Substitutions in an antibody Fv against a Nitrospinota glutaredoxin family protein

The target was a glutaredoxin family protein from Nitrospinota, possibly a single domain of it: MPITLEILTKKDCCLCDDAKIIIDRVLQDYDARLIITDIESDNDLFEQYKEKIPVLKINEAEHFVFKVHEITLRKKLDKILRQEK

The starting Fv, numbered sequentially along its heavy (H:) and light (L:) chains, was: VH: EVQLQESGPSLVKPSQTLSLTCSVTGDADSILKLSWIRKFPGNKLEYMGYIFKNGSASYHPSLKSRISITRDTSKNQHYLQLSSVTTEDTATYYCANGDFDYWGEGTLVTVSA VL: DIVLTQSPATLSVTPGDSVSLSCRASQSVYKLLHWYQQKSHESPRLLIKYAKNRVSGIPSRFSGSGSGTDFTLSINSVETEDFGMYFCQQSLESPTTFGGGTKLEIK

Co-folded model of the target and the binder:
């Protein structure tokens, strides 16, 4: 079952750009897909997340807010892959 | 540090299967994703597909009916098979790591009757 | 698939000239755009990662800029060893795709 990453983001967001770069670098080593969700496309998402971005979800659970820590992300993905064996 | 080297026949007849090997030397365990790329006459690059260390492979949609990428972990080798080739498959074939900072030297494969 | 359109197709210059090479994406790739050089009889060489980040060992005359859909590779004062092909590549969406390339040649 493939791992799904979802980043909640908006336009003109430096922290969001930094997070996307870290995620892209990690995904060169992990078989996972990325979904990018623009919170400005949905009023309920915007109201829920406008002061809480970026958010990175792994398999629908929130794992990072504001900053994605590369080493921690890799550990989380390694743990998921070991559990699927 | 890692070295990549492609090997295989330089001439393949139409309708046959093109088979190439990418040999990895040096720090082979650091290669978590291995990709195949080809360059056509006229300098167009085409990403063909990849395989992760765990054996999971993915292919460009235009090739998926006739491409297979596999690996042998005990030999540090990765394999490309492309079936039903035509003269349009004539290209220089490369293997590269996932970040594309290590490339093989490339091998020219000509498809000709 | 994300299409990357590079222009011009060929750029003829004299050593010492400064040039800009364009890469335009069919949809936003944010900053997930990378630049490669390929000289005759050589493998591609990564120059710039993530739109602007020069890879270690790449001369400072190479620089990248842009985000979203419009990206530029600039070479300040072209040297004779710079002639060859230049490609952009996006890493946002599988399959990863390359631009059609710009040939930098001596005038």
């Amino acid at each position: 079952m493939p791992i799904t990453l979802e980043i909640l983001t908006k336009k003109d967001c430096c922290l969001c750009d930094d997070a996307k770069i870290i995620i892209d670098r990690v995904l060169q080593d992990y078989d996972a897909r990325l979904i990018i969700t623009d919170i400005e496309s949905d009023n309920d998402l915007f109201e829920q997340y406008k002061e809480k971005i970026p958010v990175l979800k792994i398999n629908e659970a929130e794992h990072f807010v504001f900053k994605v820590h590369e080493i921690t992300l890799r550990k989380k993905l390694d743990k998921i892959l070991r559990q699927e064996k | 540090e890692v070295q990549l080297q492609e090997s295989g026949p330089s001439l393949v007849k139409p309708s046959q299967t093109l088979s190439l090997t990418c040999s990895v030397t040096g720090d082979a365990d650091s290669i978590l994703k291995l990709s195949w790329i080809r360059k056509f006459p006229g300098n167009k690059l085409e990403y063909m597909g990849y395989i992760f260390k765990n054996g999971s492979a993915s292919y460009h949609p235009s090739l998926k009916s006739r491409i297979s990428i596999t690996r042998d972990t005990s030999k540090n080798q990765h394999y490309l098979q492309l079936s039903s080739v035509t003269t349009e498959d004539t290209a220089t074939y490369y293997c590269a790591n996932g970040d594309f900072d290590y490339w093989g030297e490339g091998t020219l494969v000509t498809v000709s009757a | 698939d994300i299409v990357l359109t590079q222009s011009p197709a060929t750029l003829s210059v004299t050593p010492g000239d400064s040039v800009s090479l364009s890469c335009r994406a069919s949809q936003s790739v944010y900053k997930l755009l990378h630049w490669y050089q390929q000289k005759s009889h050589e493998s591609p060489r990564l120059l710039i990662k993530y739109a602007k980040n020069r890879v270690s060992g790449i001369p400072s005359r190479f620089s990248g800029s842009g985000s979203g859909t419009d990206f530029t590779l600039s070479i300040n004062s072209v040297e004779t060893e710079d002639f060859g092909m230049y490609f952009c590549q996006q890493s946002l969406e599988s399959p990863t795709t390359f631009g059609g390339g710009t040939k930098l040649e001596i005038k």

All structures and binding effects below are model predictions, and experiments might show something different.

Round 1 tested H:Leu32→Arg/H:Phe52→Tyr. The leucine, in CDR-H1, had rested against target Asp29, and the phenylalanine, in CDR-H2, against the target's Asp29, Tyr30 and Asp31 loop. Predicted affinity held about level, so the starting design remained the current lead. H:Arg32 still touched Asp29. H:Tyr52 gave up Asp29 but hydrogen-bonded to the backbone of Leu27 and Tyr30, and L:Leu92 settled against target Ile36. The new bonds may only have repaid the cost of taking the hydroxyl out of water.

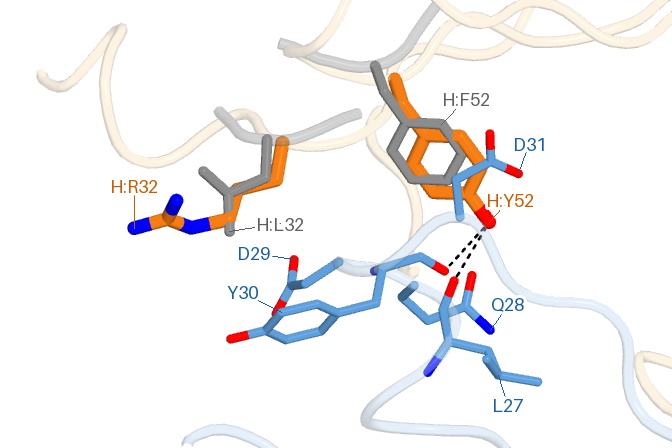
H:Leu32→Arg/H:Phe52→Tyr beside target Leu27 to Asp31, with old side chains gray, new ones orange and target residues blue. Here and below, any dashes link polar atoms that lie close in one sampled model; the text follows the consensus of the predictions, so the two can differ.

Round 2 made L:Tyr50→Thr in CDR-L2, where the tyrosine had lain against Ile21 and Asp24 of a target helix and hydrogen-bonded to Asp24. Under this variant, the modelled interaction was strongly disfavoured. No reliable binding pose emerged. Threonine keeps a hydroxyl, but is probably too short to reach Asp24 or cover Ile21 as the ring did.

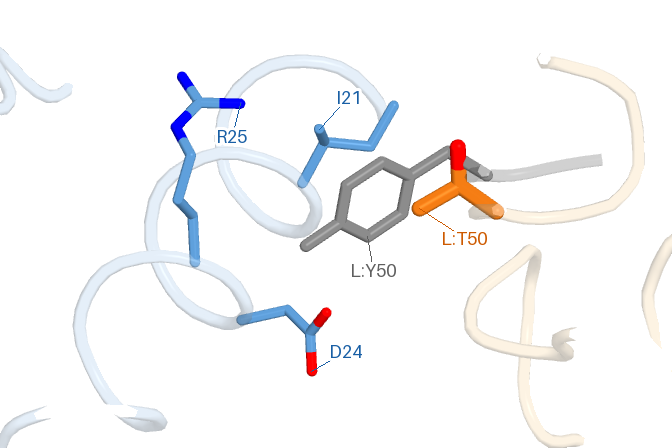
L:Tyr50→Thr with target Ile21, Asp24 and Arg25.

Round 3 combined L:Tyr50→Glu/L:Leu92→Tyr, replacing the same tyrosine and a CDR-L3 leucine that only grazed target Ile36. The predicted consequence for complex formation was a large loss, and the Fv could not be placed with confidence. Losing the ring and putting a carboxylate near Asp24 could account for this, although the bulkier residue at L:92 may have contributed.

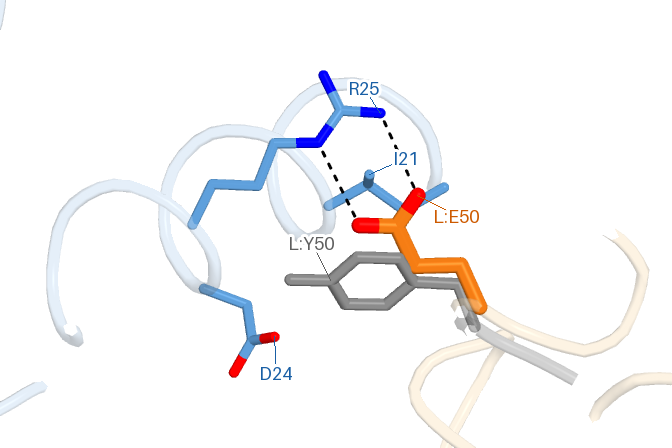
L:Tyr50→Glu with target Ile21, Asp24 and Arg25.

Round 4 introduced L:Tyr30→Asn in CDR-L1, where the ring had leaned on target Lys20 and Ile36. As a result, predicted affinity decreased. The asparagine touched and hydrogen-bonded to Lys20 but missed Ile36. L:Leu32 and L:Leu92 gained contacts with Lys20 and Ile36 respectively, while L:Lys31 lost its salt bridge to target Asp17. The new contacts apparently did not replace a broad aromatic face and that bridge.

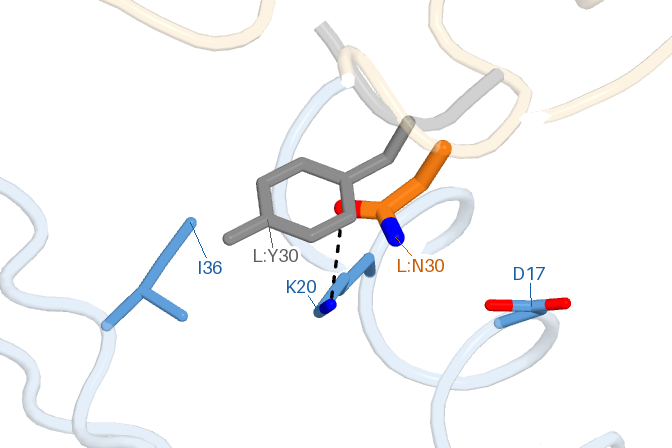
L:Tyr30→Asn with target Asp17, Lys20 and Ile36.

Round 5 tried H:Gly98→Pro at a CDR-H3 glycine that just brushed target Gln28. Interaction with the target was predicted to be disfavoured. The proline made no lasting contact, and the salt bridge from L:Lys31 to Asp17 was absent. Proline restricts the backbone far more than glycine, so it may have reshaped the loop and shifted the Fv.

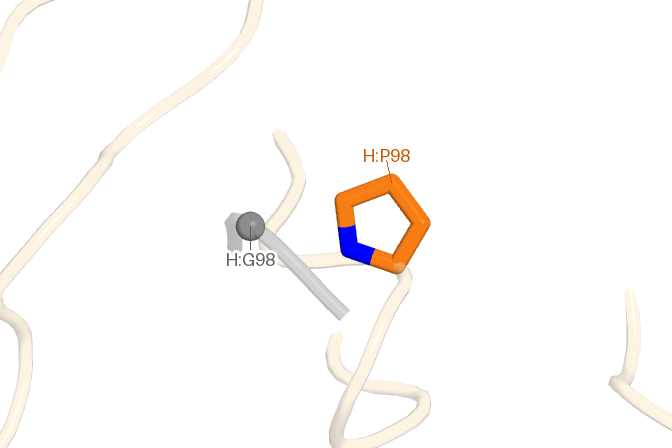
H:Gly98→Pro with the old binder laid onto the new pose and no target residue close enough to draw.

Round 6 paired H:Phe52→His/L:His34→Arg. The phenylalanine had covered target Asp29 to Asp31, and the CDR-L1 histidine had made marginal contact with Asp24. Computed complex formation suffered a large loss, with no dependable pose. A smaller, more polar ring may cover the loop poorly, and arginine may crowd the residues around Asp24, but the two effects could not be separated.

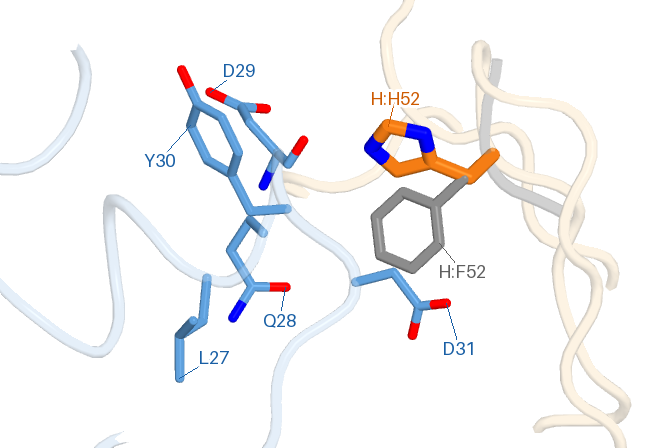
H:Phe52→His with target Leu27 to Asp31, the variant laid onto the earlier design's pose.

Round 7 tested L:Tyr30→Leu, again replacing the ring that spanned target Lys20 and Ile36. Predicted affinity fell sharply, and the model found no convincing pose. Hydrophobicity alone seemed insufficient here. Leucine lacks both the flat ring of tyrosine and the polar group with which asparagine had held Lys20.

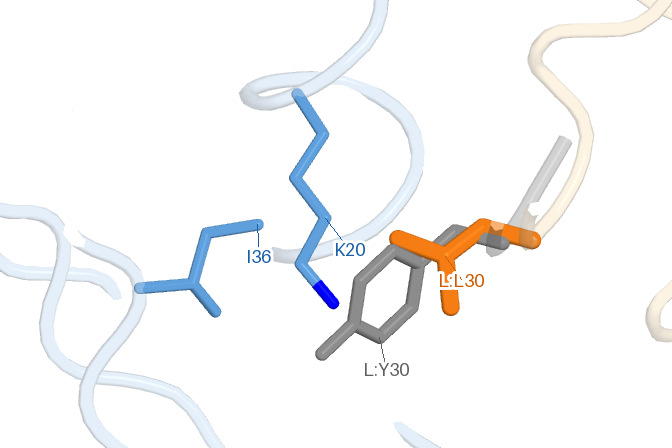
L:Tyr30→Leu with target Lys20 and Ile36.

Round 8 made H:Ile31→Val/H:Asn54→Ser, in CDR-H1 and CDR-H2, where neither residue had steadily touched the target. Under this variant the modelled interaction was favoured, and it became the current lead. Neither smaller side chain made a steady contact either, so the contacts did not explain the gain.

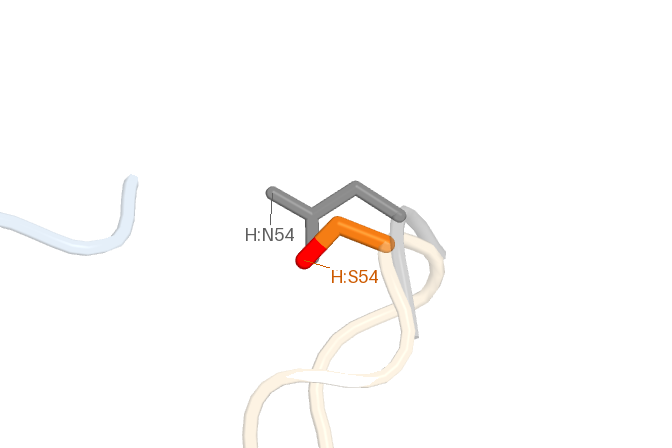
H:Asn54→Ser, with no target residue close enough to draw.

Round 9 introduced L:Leu32→Glu/L:Ser91→Glu. The CDR-L1 leucine had sat against target Ile21 and Asp24, and the CDR-L3 serine had hydrogen-bonded to Asp24. The predicted consequence was a large loss, leaving no trustworthy pose. Two carboxylates next to Asp24 would be expected to repel it, and they also displaced a hydrophobic contact and a hydrogen-bond donor.

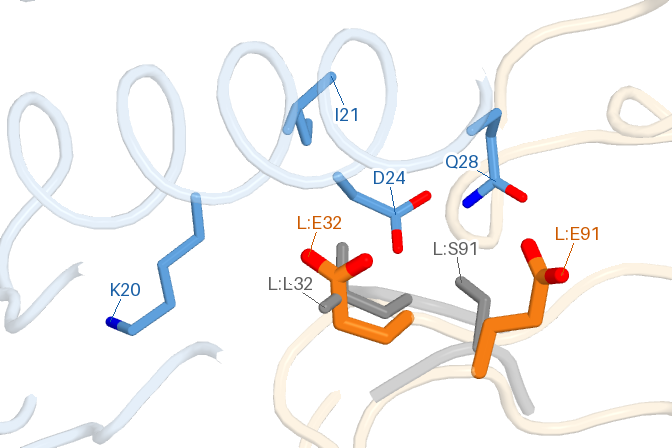
L:Leu32→Glu/L:Ser91→Glu with target Lys20, Ile21, Asp24 and Gln28, the variant laid onto the earlier design's pose.

Round 10 combined H:Leu32→Lys/L:Asn53→Glu. The leucine had touched target Asp29, while the CDR-L2 asparagine had no steady partner. As a result of the pair, predicted affinity increased, and both were carried into the current lead. H:Lys32 kept the Asp29 contact without forming a salt bridge, and L:Glu53 grazed Ile21. Charge complementarity with Asp29 and nearby target Arg25 may have helped. However, arginine at H:32 had brought no net gain in round 1, and neither substitution was tested alone.

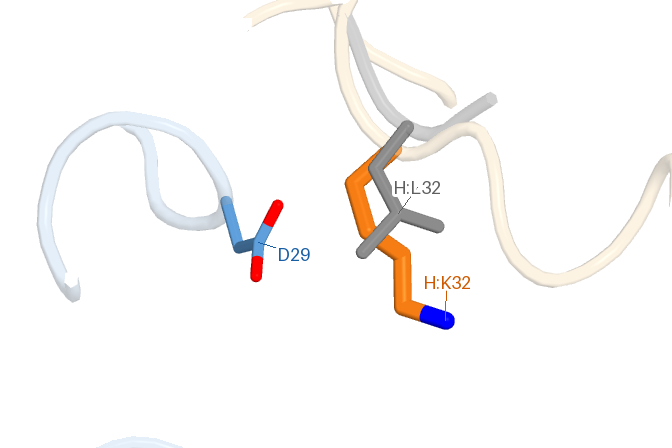
H:Leu32→Lys with target Asp29.

Round 11 tried H:Lys33→Tyr/L:Lys31→Asn. The CDR-H1 lysine had lain along target Gln28 and hydrogen-bonded to it, and the CDR-L1 lysine had touched Asp17. Interaction was predicted to be strongly disfavoured, and the pose became uncertain. Either substitution could have been responsible, since each removed a long, positive side chain facing an acid-rich surface.

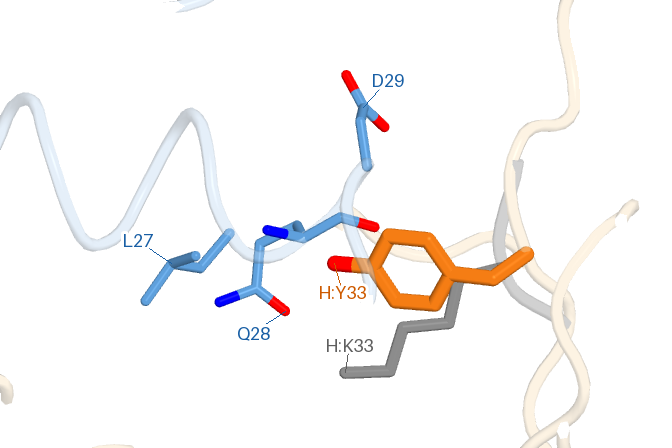
H:Lys33→Tyr with target Leu27, Gln28 and Asp29, the variant laid onto the earlier design's pose.

Round 12 made L:Pro95→Leu at a CDR-L3 position with no steady target contact. The consequence for modelled complex formation was a gain, and the leucine joined the current lead. It made no lasting contact either, so the contacts offered no explanation. Removing proline may have let the loop settle differently.

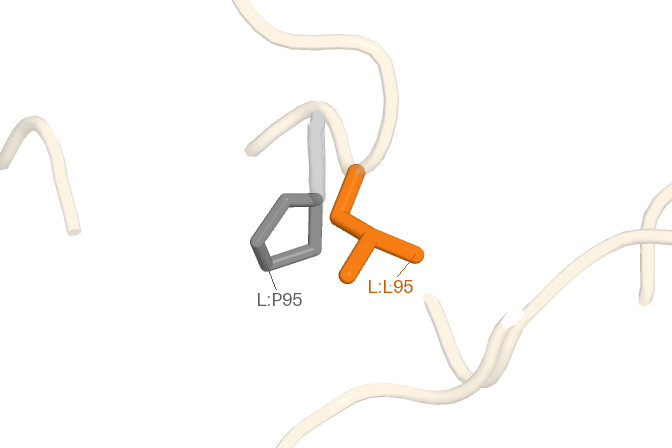
L:Pro95→Leu, with no target residue close enough to draw.

Round 13 tested L:Glu53→Asp/L:Ser91→Asn. The glutamate had lightly touched target Ile21 and Arg25, and the serine had hydrogen-bonded to Asp24. Predicted affinity decreased. L:Asn91 preserved the hydrogen bond, whereas the shorter L:Asp53 lost steady contact with the target. Reduced reach at L:53 or extra bulk at L:91 could each have been the cause.

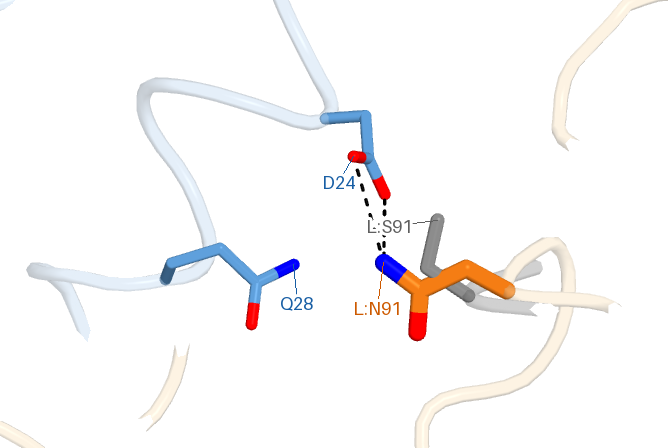
L:Ser91→Asn with target Asp24 and Gln28.

Round 14 introduced H:Asp101→Glu at a CDR-H3 residue without a steady target partner. The modelled interaction was essentially unaffected, and the current lead kept its aspartate. The glutamate also stayed clear of the target, so lengthening the side chain while keeping its charge probably mattered little.

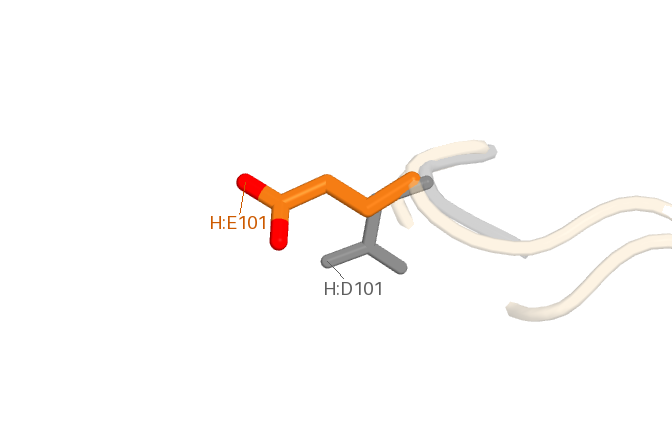
H:Asp101→Glu, with no target residue close enough to draw.

Round 15 paired L:Lys31→Arg/L:Tyr50→Arg. The lysine had formed a salt bridge with target Asp17. The tyrosine had contacted Ile21 and Asp24, hydrogen-bonding to Asp24 and by now to the Arg25 backbone too. The predicted consequence was a large loss. L:Arg31 bridged to Asp18 instead, and L:Arg50 touched Ile21 and bridged to Asp24, but brought its positive charge close to Arg25. L:Leu32 also lost Ile21. Repulsion and poorer packing plausibly outweighed the new salt bridges.

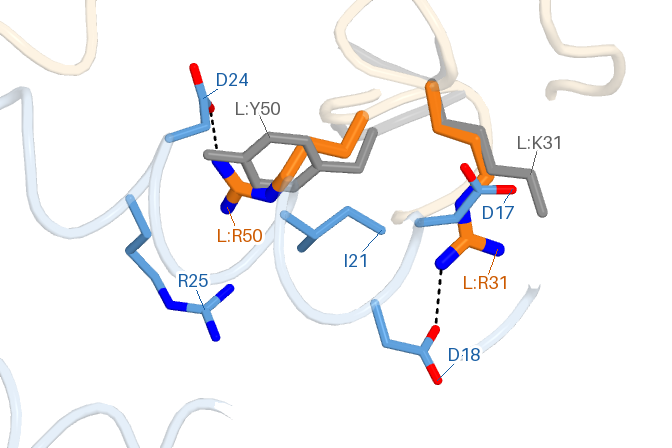
L:Lys31→Arg/L:Tyr50→Arg with target Asp17, Asp18, Ile21, Asp24 and Arg25.

Round 16 combined H:Lys33→Arg/H:Phe52→Asp. The lysine had hydrogen-bonded to target Gln28, and the phenylalanine had lain over Asp29, Tyr30 and Asp31. As a result of the pair, predicted affinity dropped steeply, and no credible pose remained. Exchanging a ring for a carboxylate beside two target aspartates was a likely cause, though the larger head of arginine may also have fitted badly at Gln28.

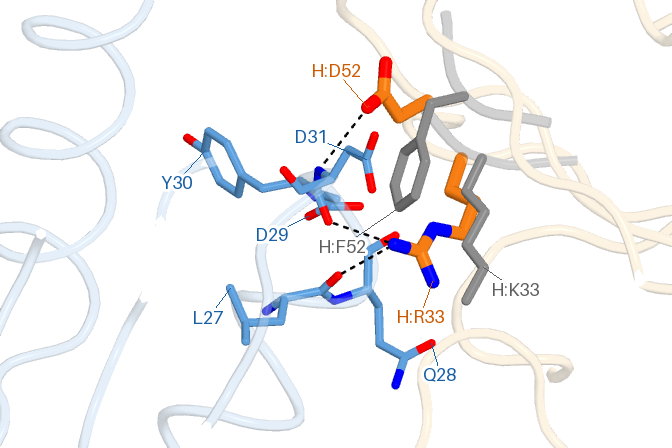
H:Lys33→Arg/H:Phe52→Asp with target Leu27 to Asp31.

The best design overall was the lead from round 12, carrying H:Ile31→Val/H:Leu32→Lys/H:Asn54→Ser/L:Asn53→Glu/L:Pro95→Leu. It was predicted to bind far better than the start, with a confidently modelled interface: VH: EVQLQESGPSLVKPSQTLSLTCSVTGDADSVKKLSWIRKFPGNKLEYMGYIFKSGSASYHPSLKSRISITRDTSKNQHYLQLSSVTTEDTATYYCANGDFDYWGEGTLVTVSA VL: DIVLTQSPATLSVTPGDSVSLSCRASQSVYKLLHWYQQKSHESPRLLIKYAKERVSGIPSRFSGSGSGTDFTLSINSVETEDFGMYFCQQSLESLTTFGGGTKLEIK

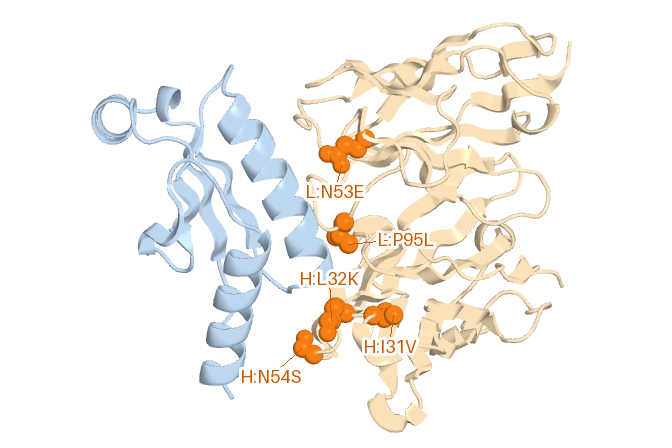
The whole final complex, with the target pale blue, the binder pale orange and side chains that differ from the start as orange spheres.

Along the target helix, the predictions favoured tyrosine at L:50, covering Ile21 and hydrogen-bonding to Asp24 and the Arg25 backbone, and tyrosine at L:30, spanning Lys20 and Ile36. The best design also kept a hydrophobic L:Leu32 on Ile21, a small donor, L:Ser91, at Asp24, and L:Lys31 paired with Asp17. On the heavy chain, they favoured lysines at H:32 and H:33 facing target Asp29 and Gln28, and phenylalanine, or perhaps tyrosine, at H:52 over the Asp29 to Asp31 loop. H:Ser56, which hydrogen-bonded to Asp31, was never varied. Many of these preferences rest on paired substitutions and are correspondingly less certain.

The predictions argued against replacing either light-chain tyrosine, placing acids near target Asp24 or the acidic loop, bringing positive charge close to Arg25, and putting proline at H:98. The modelled gains came from leaving the central contacts intact and changing residues at or beyond the edge of the interface.